Side-chain replacements in a nanobody against a DUF1840 protein

The target was a DUF1840 domain-containing protein from Pseudomonadota: MLITFKSHAAQDLIMMRDLAVTLMGIIGKHLGERGVITVEELPRAIQKLEAAVSDAKRTHPAEAAVDGKHDEEEEEPLHLGQRAYPFLDMLRASQREGVDVLWGV

The starting nanobody, numbered sequentially rather than by an antibody scheme, was: QVQLVESGGGLVQAGGSLRLSCAASGFTLSDYAMAWFRRAPGKEREFVAAISWKKARTYYTDSVKGRFTISRDHAKNTVSLQMNSLRPEDTAVYYCARVDFPNADVISLNDIYWGQGTRVTVSA

Backbone model:
């Protein structure tokens, strides 16, 4: 199932429900069938999402003694950042323009 | 230069089938996620189907699930949309789109190259 996020500050952003649930959970908001991230909520939502992306990037350089497990499965922090970037960009643009972000409409 | 050229549109009776094709030039199709969108008269463009870059995972809007199949042919550098069990509600201009984001589980319309569209009319 797909969720379309809309803002007057950006083109539509289409997201798989599983990803949308993950990102909205990071913001601390429930993904209903429809909803809004208001202008008043945007600064905190952006801050939470940025923090989560930053925490995922706090991968220390691989120690020489790492158990031989390859880093492809551990690129999840970078994959989250890449997958979160279009949504974060929409939130930032919406904050700059003073407009809400909507879905389910 | 990048070009997307759609073909295969036309007039078909309800219950019929059409196969749309999108010929890509100026880039290698397998390096991108690809999608189909449609615009019914008087309405916004809406998402129909997408196919991801690496794993060829497919995604469909609910109204076409089980009826439409997106696929691609690397040898011909084409992406196709097989449309079965067509309904009058499927009447629209269909657009092929290149998504400049490798995963099809997030699609920003800011990062899309659009084709010119091919018209599909489904009569009752």
């Amino acid at each position: 199932m797909l969720i379309t996020f809309k803002s007057h500050a950006a083109q539509d952003l289409i997201m798989m429900r599983d990803l949308a649930v993950t990102l909205m959970g990071i913001i601390g908001k429930h993904l209903g069938e429809r909803g809004v991230i208001t202008v008043e909520e945007l600064p905190r939502a952006i801050q939470k999402l940025e923090a989560a992306v930053s925490d995922a990037k706090r991968t220390h350089p691989a120690e020489a003694a790492v158990d031989g497990k390859h880093d492809e499965e551990e690129e999840e922090p970078l994959h989250l950042g890449q997958r979160a970037y279009p949504f974060l960009d929409m939130l930032r643009a919406s904050q700059r323009e003073g407009v809400d972000v909507l879905w389910g409409v | 230069q990048v070009q997307l050229v759609e073909s295969g549109g036309g007039l078909v009776q309800a219950g019929g089938s059409l196969r749309l094709s999108c010929a890509a030039s100026g880039f290698t199709l397998s390096d991108y996620a690809m999608a189909w969108f449609r615009r019914a008269p008087g309405k916004e463009r809406e998402f129909v189907a997408a196919i991801s870059w690496k794993k060829a995972r497919t995604y469909y809007t609910d109204s076409v699930k089980g009826r439409f199949t997106i696929s691609r042919d690397h040898a011909k550098n084409t992406v196709s949309l097989q449309m079965n069990s067509l309904r009058p509600e499927d009447t629209a201009v269909y657009y092929c789109a290149r998504v400049d984001f490798p995963n099809a589980d997030v699609i920003s319309l800011n990062d899309i190259y659009w084709g010119q569209g091919t018209r599909v009319t489904v009569s009752a």

All structures and effects on binding described here were a model's predictions, and none was measured.

The first mutant carried S108R in the nanobody's CDR3, where the serine only grazed target D12, L13 and P86. Predicted binding worsened, and the starting design remained the current lead. The mutant could not be placed reliably on the target, but the position may have had too little room for arginine.

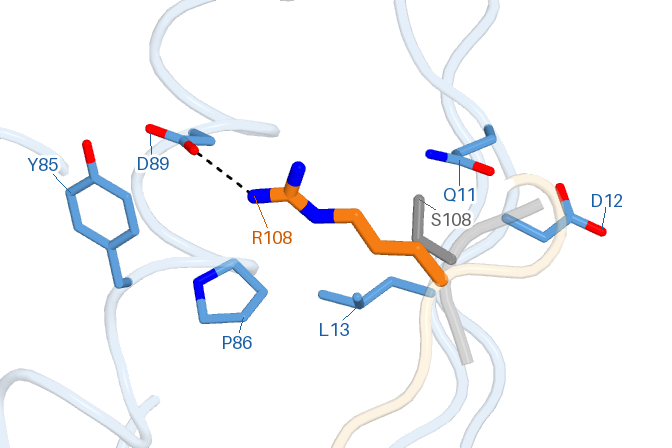
S108R near target D12, L13 and P86, with the old side chain gray, the new one orange and target residues blue. Dashes in these pictures mark polar contacts in a single prediction; the description keeps to bonds found in a majority of the models.

V106L/I107W changed two CDR3 neighbors: V106 lay against target L13, L19 and P86, and I107 shared a main-chain hydrogen bond with target I14. This mutant's modelled binding was far weaker than the current lead's. No trustworthy complex emerged. Extra bulk at either position could have pushed the paired backbones apart.

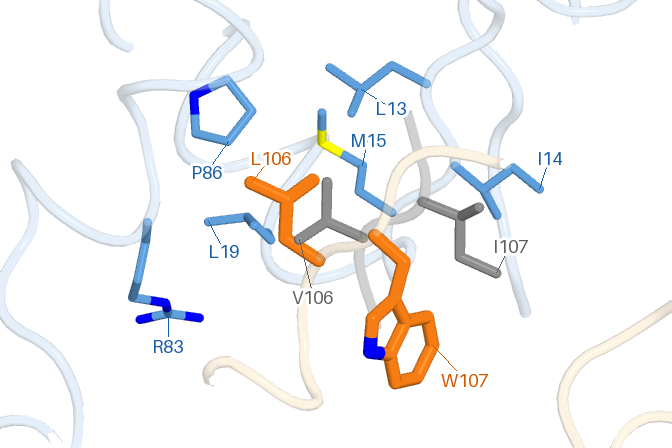
V106L/I107W with target L13, I14, L19 and P86.

N110H replaced a CDR3 asparagine that rested on target Q11 and hydrogen-bonded to its backbone. Given this replacement, the model expected diminished binding. The new geometry was uncertain, though a histidine ring might not reproduce the smaller amide's hydrogen bond.

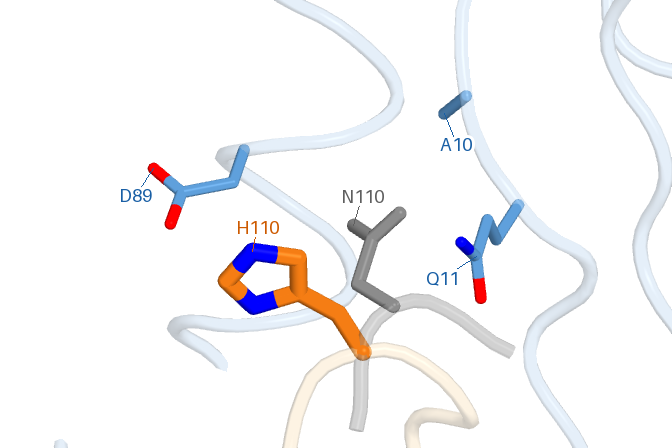
N110H with target A10, Q11 and D89.

D105V altered a CDR3 aspartate that lay against target M16, paired with its backbone and formed a salt bridge with target R83. Computed binding fell sharply, and no dependable pose was found. Valine cannot form a salt bridge, which probably accounted for part of the loss.

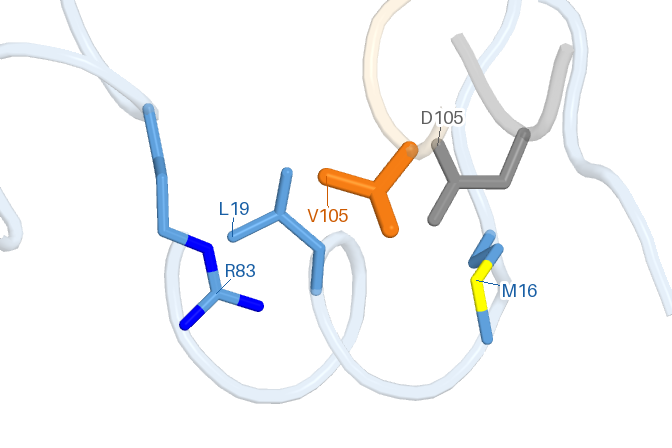
D105V beside target M16, L19 and R83.

I107V trimmed one carbon from the CDR3 residue whose backbone paired with target I14. The mutant was predicted to bind far more weakly than the current lead, and its placement was unresolved. Valine can make the same backbone bond, so the known contact did not explain the penalty.

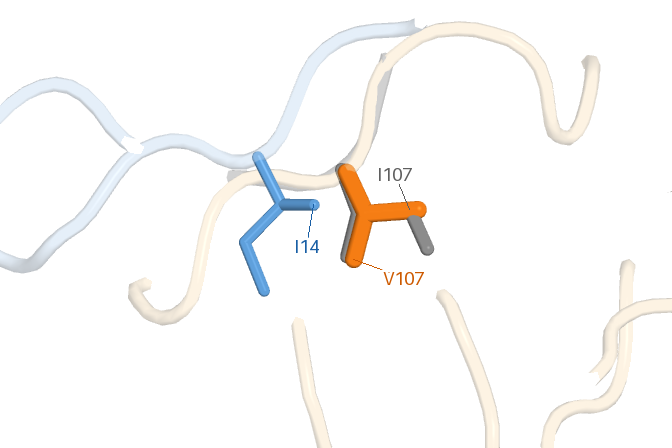
I107V beside target I14.

D105A put a small side chain in place of the aspartate that engaged target M16 and R83. With alanine there, the model expected weaker binding and gave no reliable complex. The missing charge was again a likely cause, and valine's branching may have added to its heavier cost.

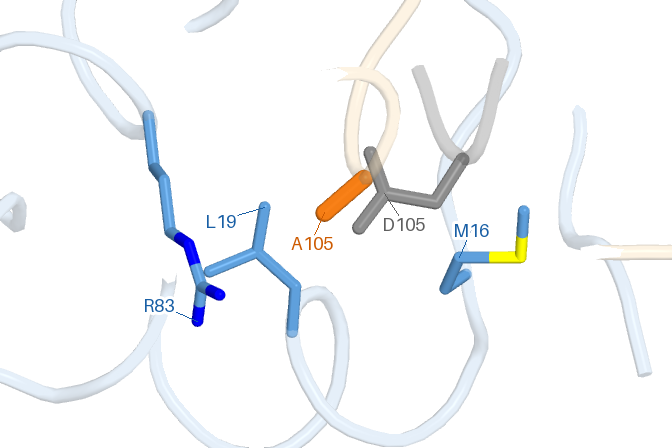
D105A with target M16, L19 and R83.

I107S/S108M made the backbone partner of target I14 small and polar, and lengthened the serine that skimmed target D12, L13 and P86. Predicted binding worsened greatly. Without a credible pose, the loss of isoleucine and crowding by methionine both remained possible explanations.

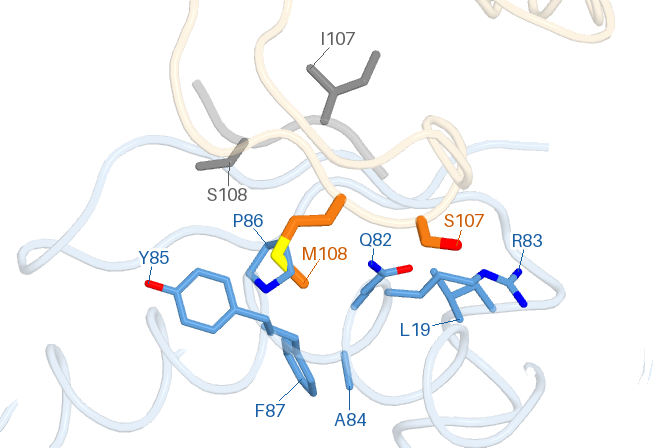
I107S/S108M laid onto the earlier design's pose, with target L19 and Q82 through F87.

L109R introduced a charge into CDR3, where leucine contacted target Q11, D12 and I14 and paired with the D12 backbone. Modelled binding was much weaker than that of the current lead, still the starting design. The new contacts could not be assigned, but the nearby target aspartate apparently did not compensate for losing leucine's nonpolar packing.

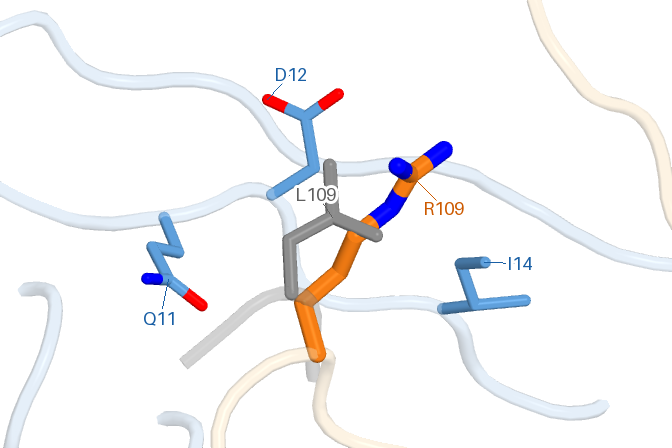
L109R with target Q11, D12 and I14.

N103S shortened a CDR3 residue that only brushed target R83. The model expected improved binding, and this mutant became the current lead. The serine lightly touched target L78 and R83, while nanobody N110 lost its hydrogen bond to target Q11. These contacts did not account for the gain; perhaps serine better suited the loop's shape.

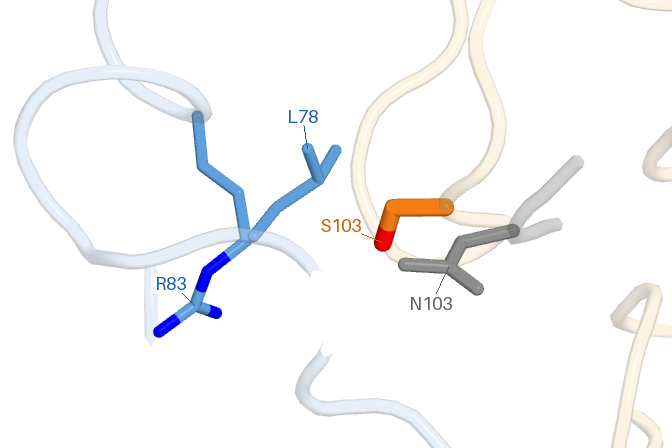
N103S near target L78 and R83.

W53R, in CDR2, replaced a tryptophan lying against target P77. Predicted binding held about level, and the replacement was not kept. The arginine formed a salt bridge with target E76, but the P77 packing disappeared, as did that of nanobody F101 against target L78. Gains and losses plausibly cancelled.

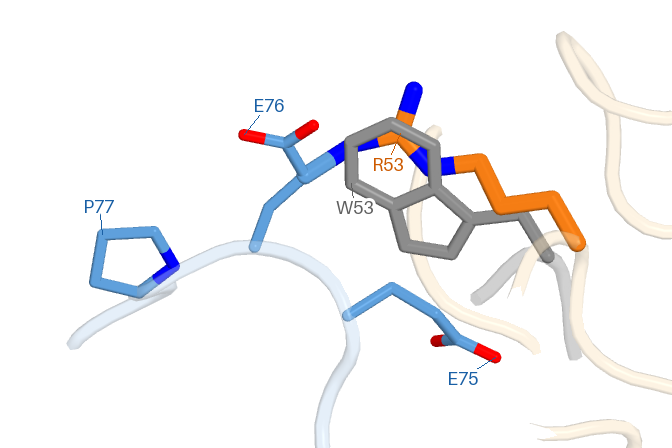
W53R with target E75, E76 and P77.

K55G removed a CDR2 lysine at the fringe of target E73, E74 and E75. Its computed binding was stronger than the current lead's, so it was carried forward with N103S. Glycine itself scarcely reached E75, but nanobody A56, F101 and S103 gained packing against target E75, Q82 and L78, respectively. Nanobody P102 left L78, and framework E44 no longer sat near the like charge of target D12. Glycine's backbone freedom may have let the loops settle, outweighing a loosely placed positive charge.

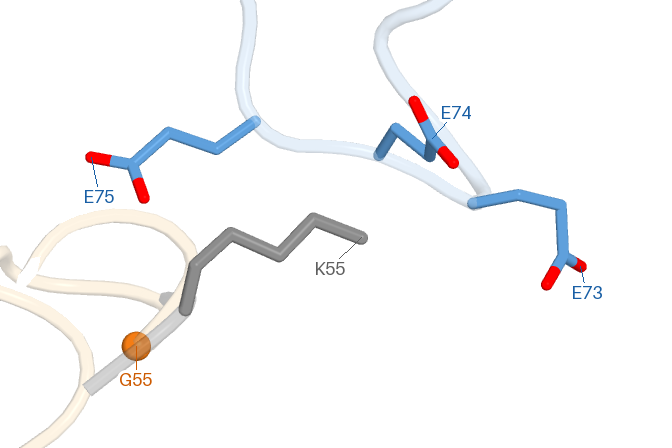
K55G beside target E73, E74 and E75.

S103Y/L109H put rings at two CDR3 positions: S103 touched target L78, and L109 lay against target D12 and paired with its backbone. Given this pair, the model expected greatly diminished binding and offered no clear pose. Losing leucine would fit the L109R result, but the tyrosine could also have been responsible.

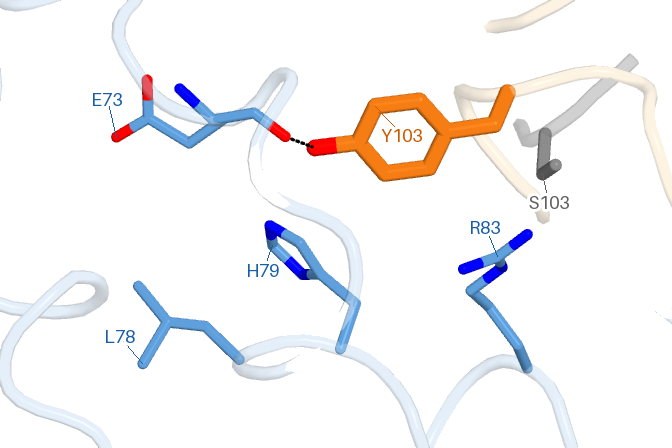
S103Y with target E73, L78, H79 and R83.

W53R/F101N combined replacements in CDR2 and CDR3. In the current lead, W53 contacted and hydrogen-bonded to target E75, while F101 lay across target L78, Q82, R83 and P86. Predicted binding improved, and both replacements were kept. R53 made a backbone hydrogen bond to target E75 and a salt bridge with E76, N101 bonded to the target Q82 backbone, and nanobody V106 gained contact with target R83. These interactions apparently outweighed the lost aromatic packing. W53R alone had been neutral, which hinted at a role for F101N, but that comparison preceded K55G and could not settle the credit.

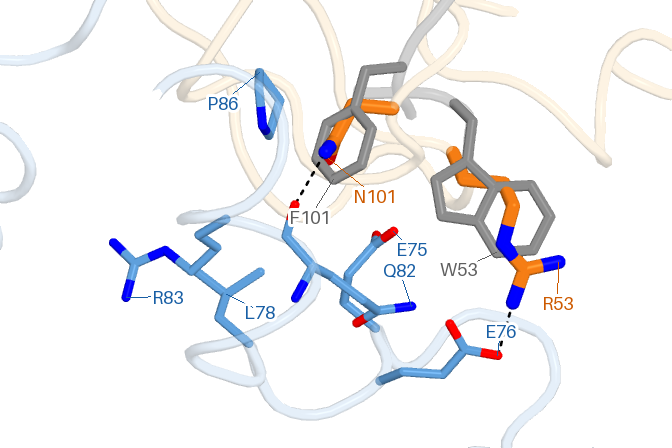
W53R/F101N with target E75, E76, Q82 and R83.

R57N/P102Y changed a CDR2 arginine that lay along target E75 and L78 and bonded to the E76 backbone, together with a CDR3 proline that hardly touched target E75 and Q82. This mutant's modelled binding was weaker than the current lead's. Y102 packed against target L78 and Q82, but N57 made no consistent contact, and the hydrogen bonds from nanobody A56 to target E75 and from N101 to target Q82 were lost. The added packing probably could not repay those losses.

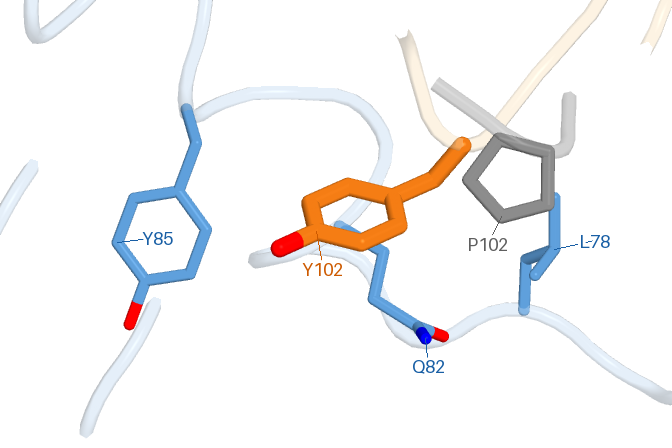
P102Y with target L78, Q82 and Y85.

Y59F took the hydroxyl from a CDR2 tyrosine resting on target M16. The model expected diminished binding, so tyrosine stayed. Phenylalanine still met M16, and framework F47 gained contact with target I14, but the same A56 and N101 hydrogen bonds disappeared. The hydroxyl may have helped position the loops, although the contacts did not show how.

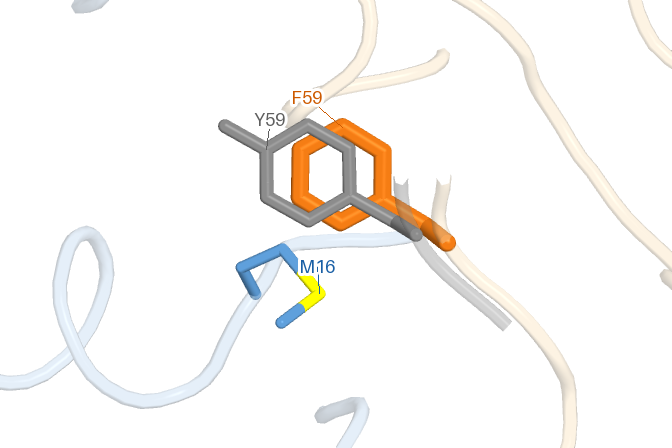
Y59F against target M16.

Y59W/D105N altered two nanobody residues touching target M16, enlarging the CDR2 ring and neutralizing the CDR3 partner of target R83. Computed binding worsened greatly. W59 reached target L2 as well as M16, and F47 gained contact with target I14, but nanobody G55 and A56 lost their hold on target E75. N105 kept the packing and backbone bond with M16 without the salt bridge. That loss fitted the other D105 mutants, though the tryptophan may have shared the blame.

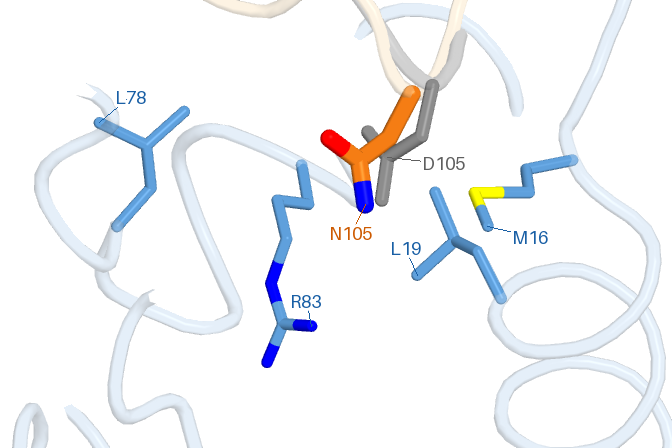
D105N with target M16, L19, L78 and R83.

The best design of the series carried W53R/K55G/F101N/N103S. It had a confidently modelled interface and was predicted to bind far better than the start.

Its sequence was: QVQLVESGGGLVQAGGSLRLSCAASGFTLSDYAMAWFRRAPGKEREFVAAISRKGARTYYTDSVKGRFTISRDHAKNTVSLQMNSLRPEDTAVYYCARVDNPSADVISLNDIYWGQGTRVTVSA

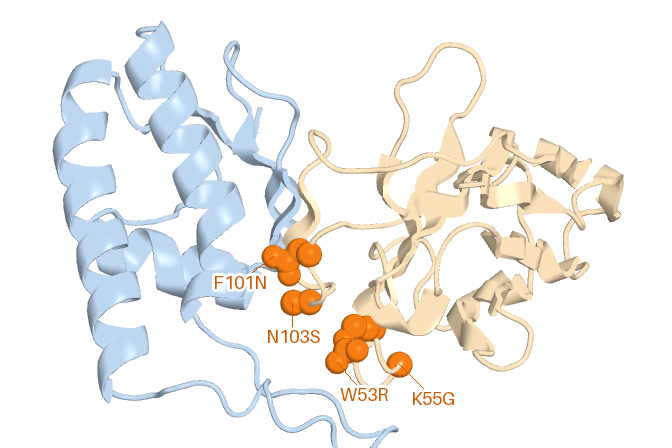
The final complex, with the target pale blue, the nanobody pale orange and side chains that differ from the start as orange spheres.

Overall, the predictions favored a CDR3 that paired its backbone with target D12, I14 and M16 through nanobody L109, I107 and D105. Side chains mattered there too: an aspartate at 105 to meet target R83, isoleucine at 107, a small serine at 108, leucine at 109 and asparagine at 110 for the target Q11 backbone. Nanobody V106 covered the nonpolar patch of target L13, L19 and P86, while the rings of F37, F47 and Y59 covered target L2, I14 and M16, with tyrosine preferred at 59.

Around that core, the model favored a CDR2 that offered backbone hydrogen bonds to target E75, with glycine at 55 and arginines at 53 and 57 reaching target E76, together with modest polar residues at CDR3 positions 101 and 103. It disfavored neutralizing D105, adding aromatic packing at the expense of the hydrogen bonds to target E75 and Q82, and altering nanobody positions 105 to 110, where every mutant tried had weaker predicted binding.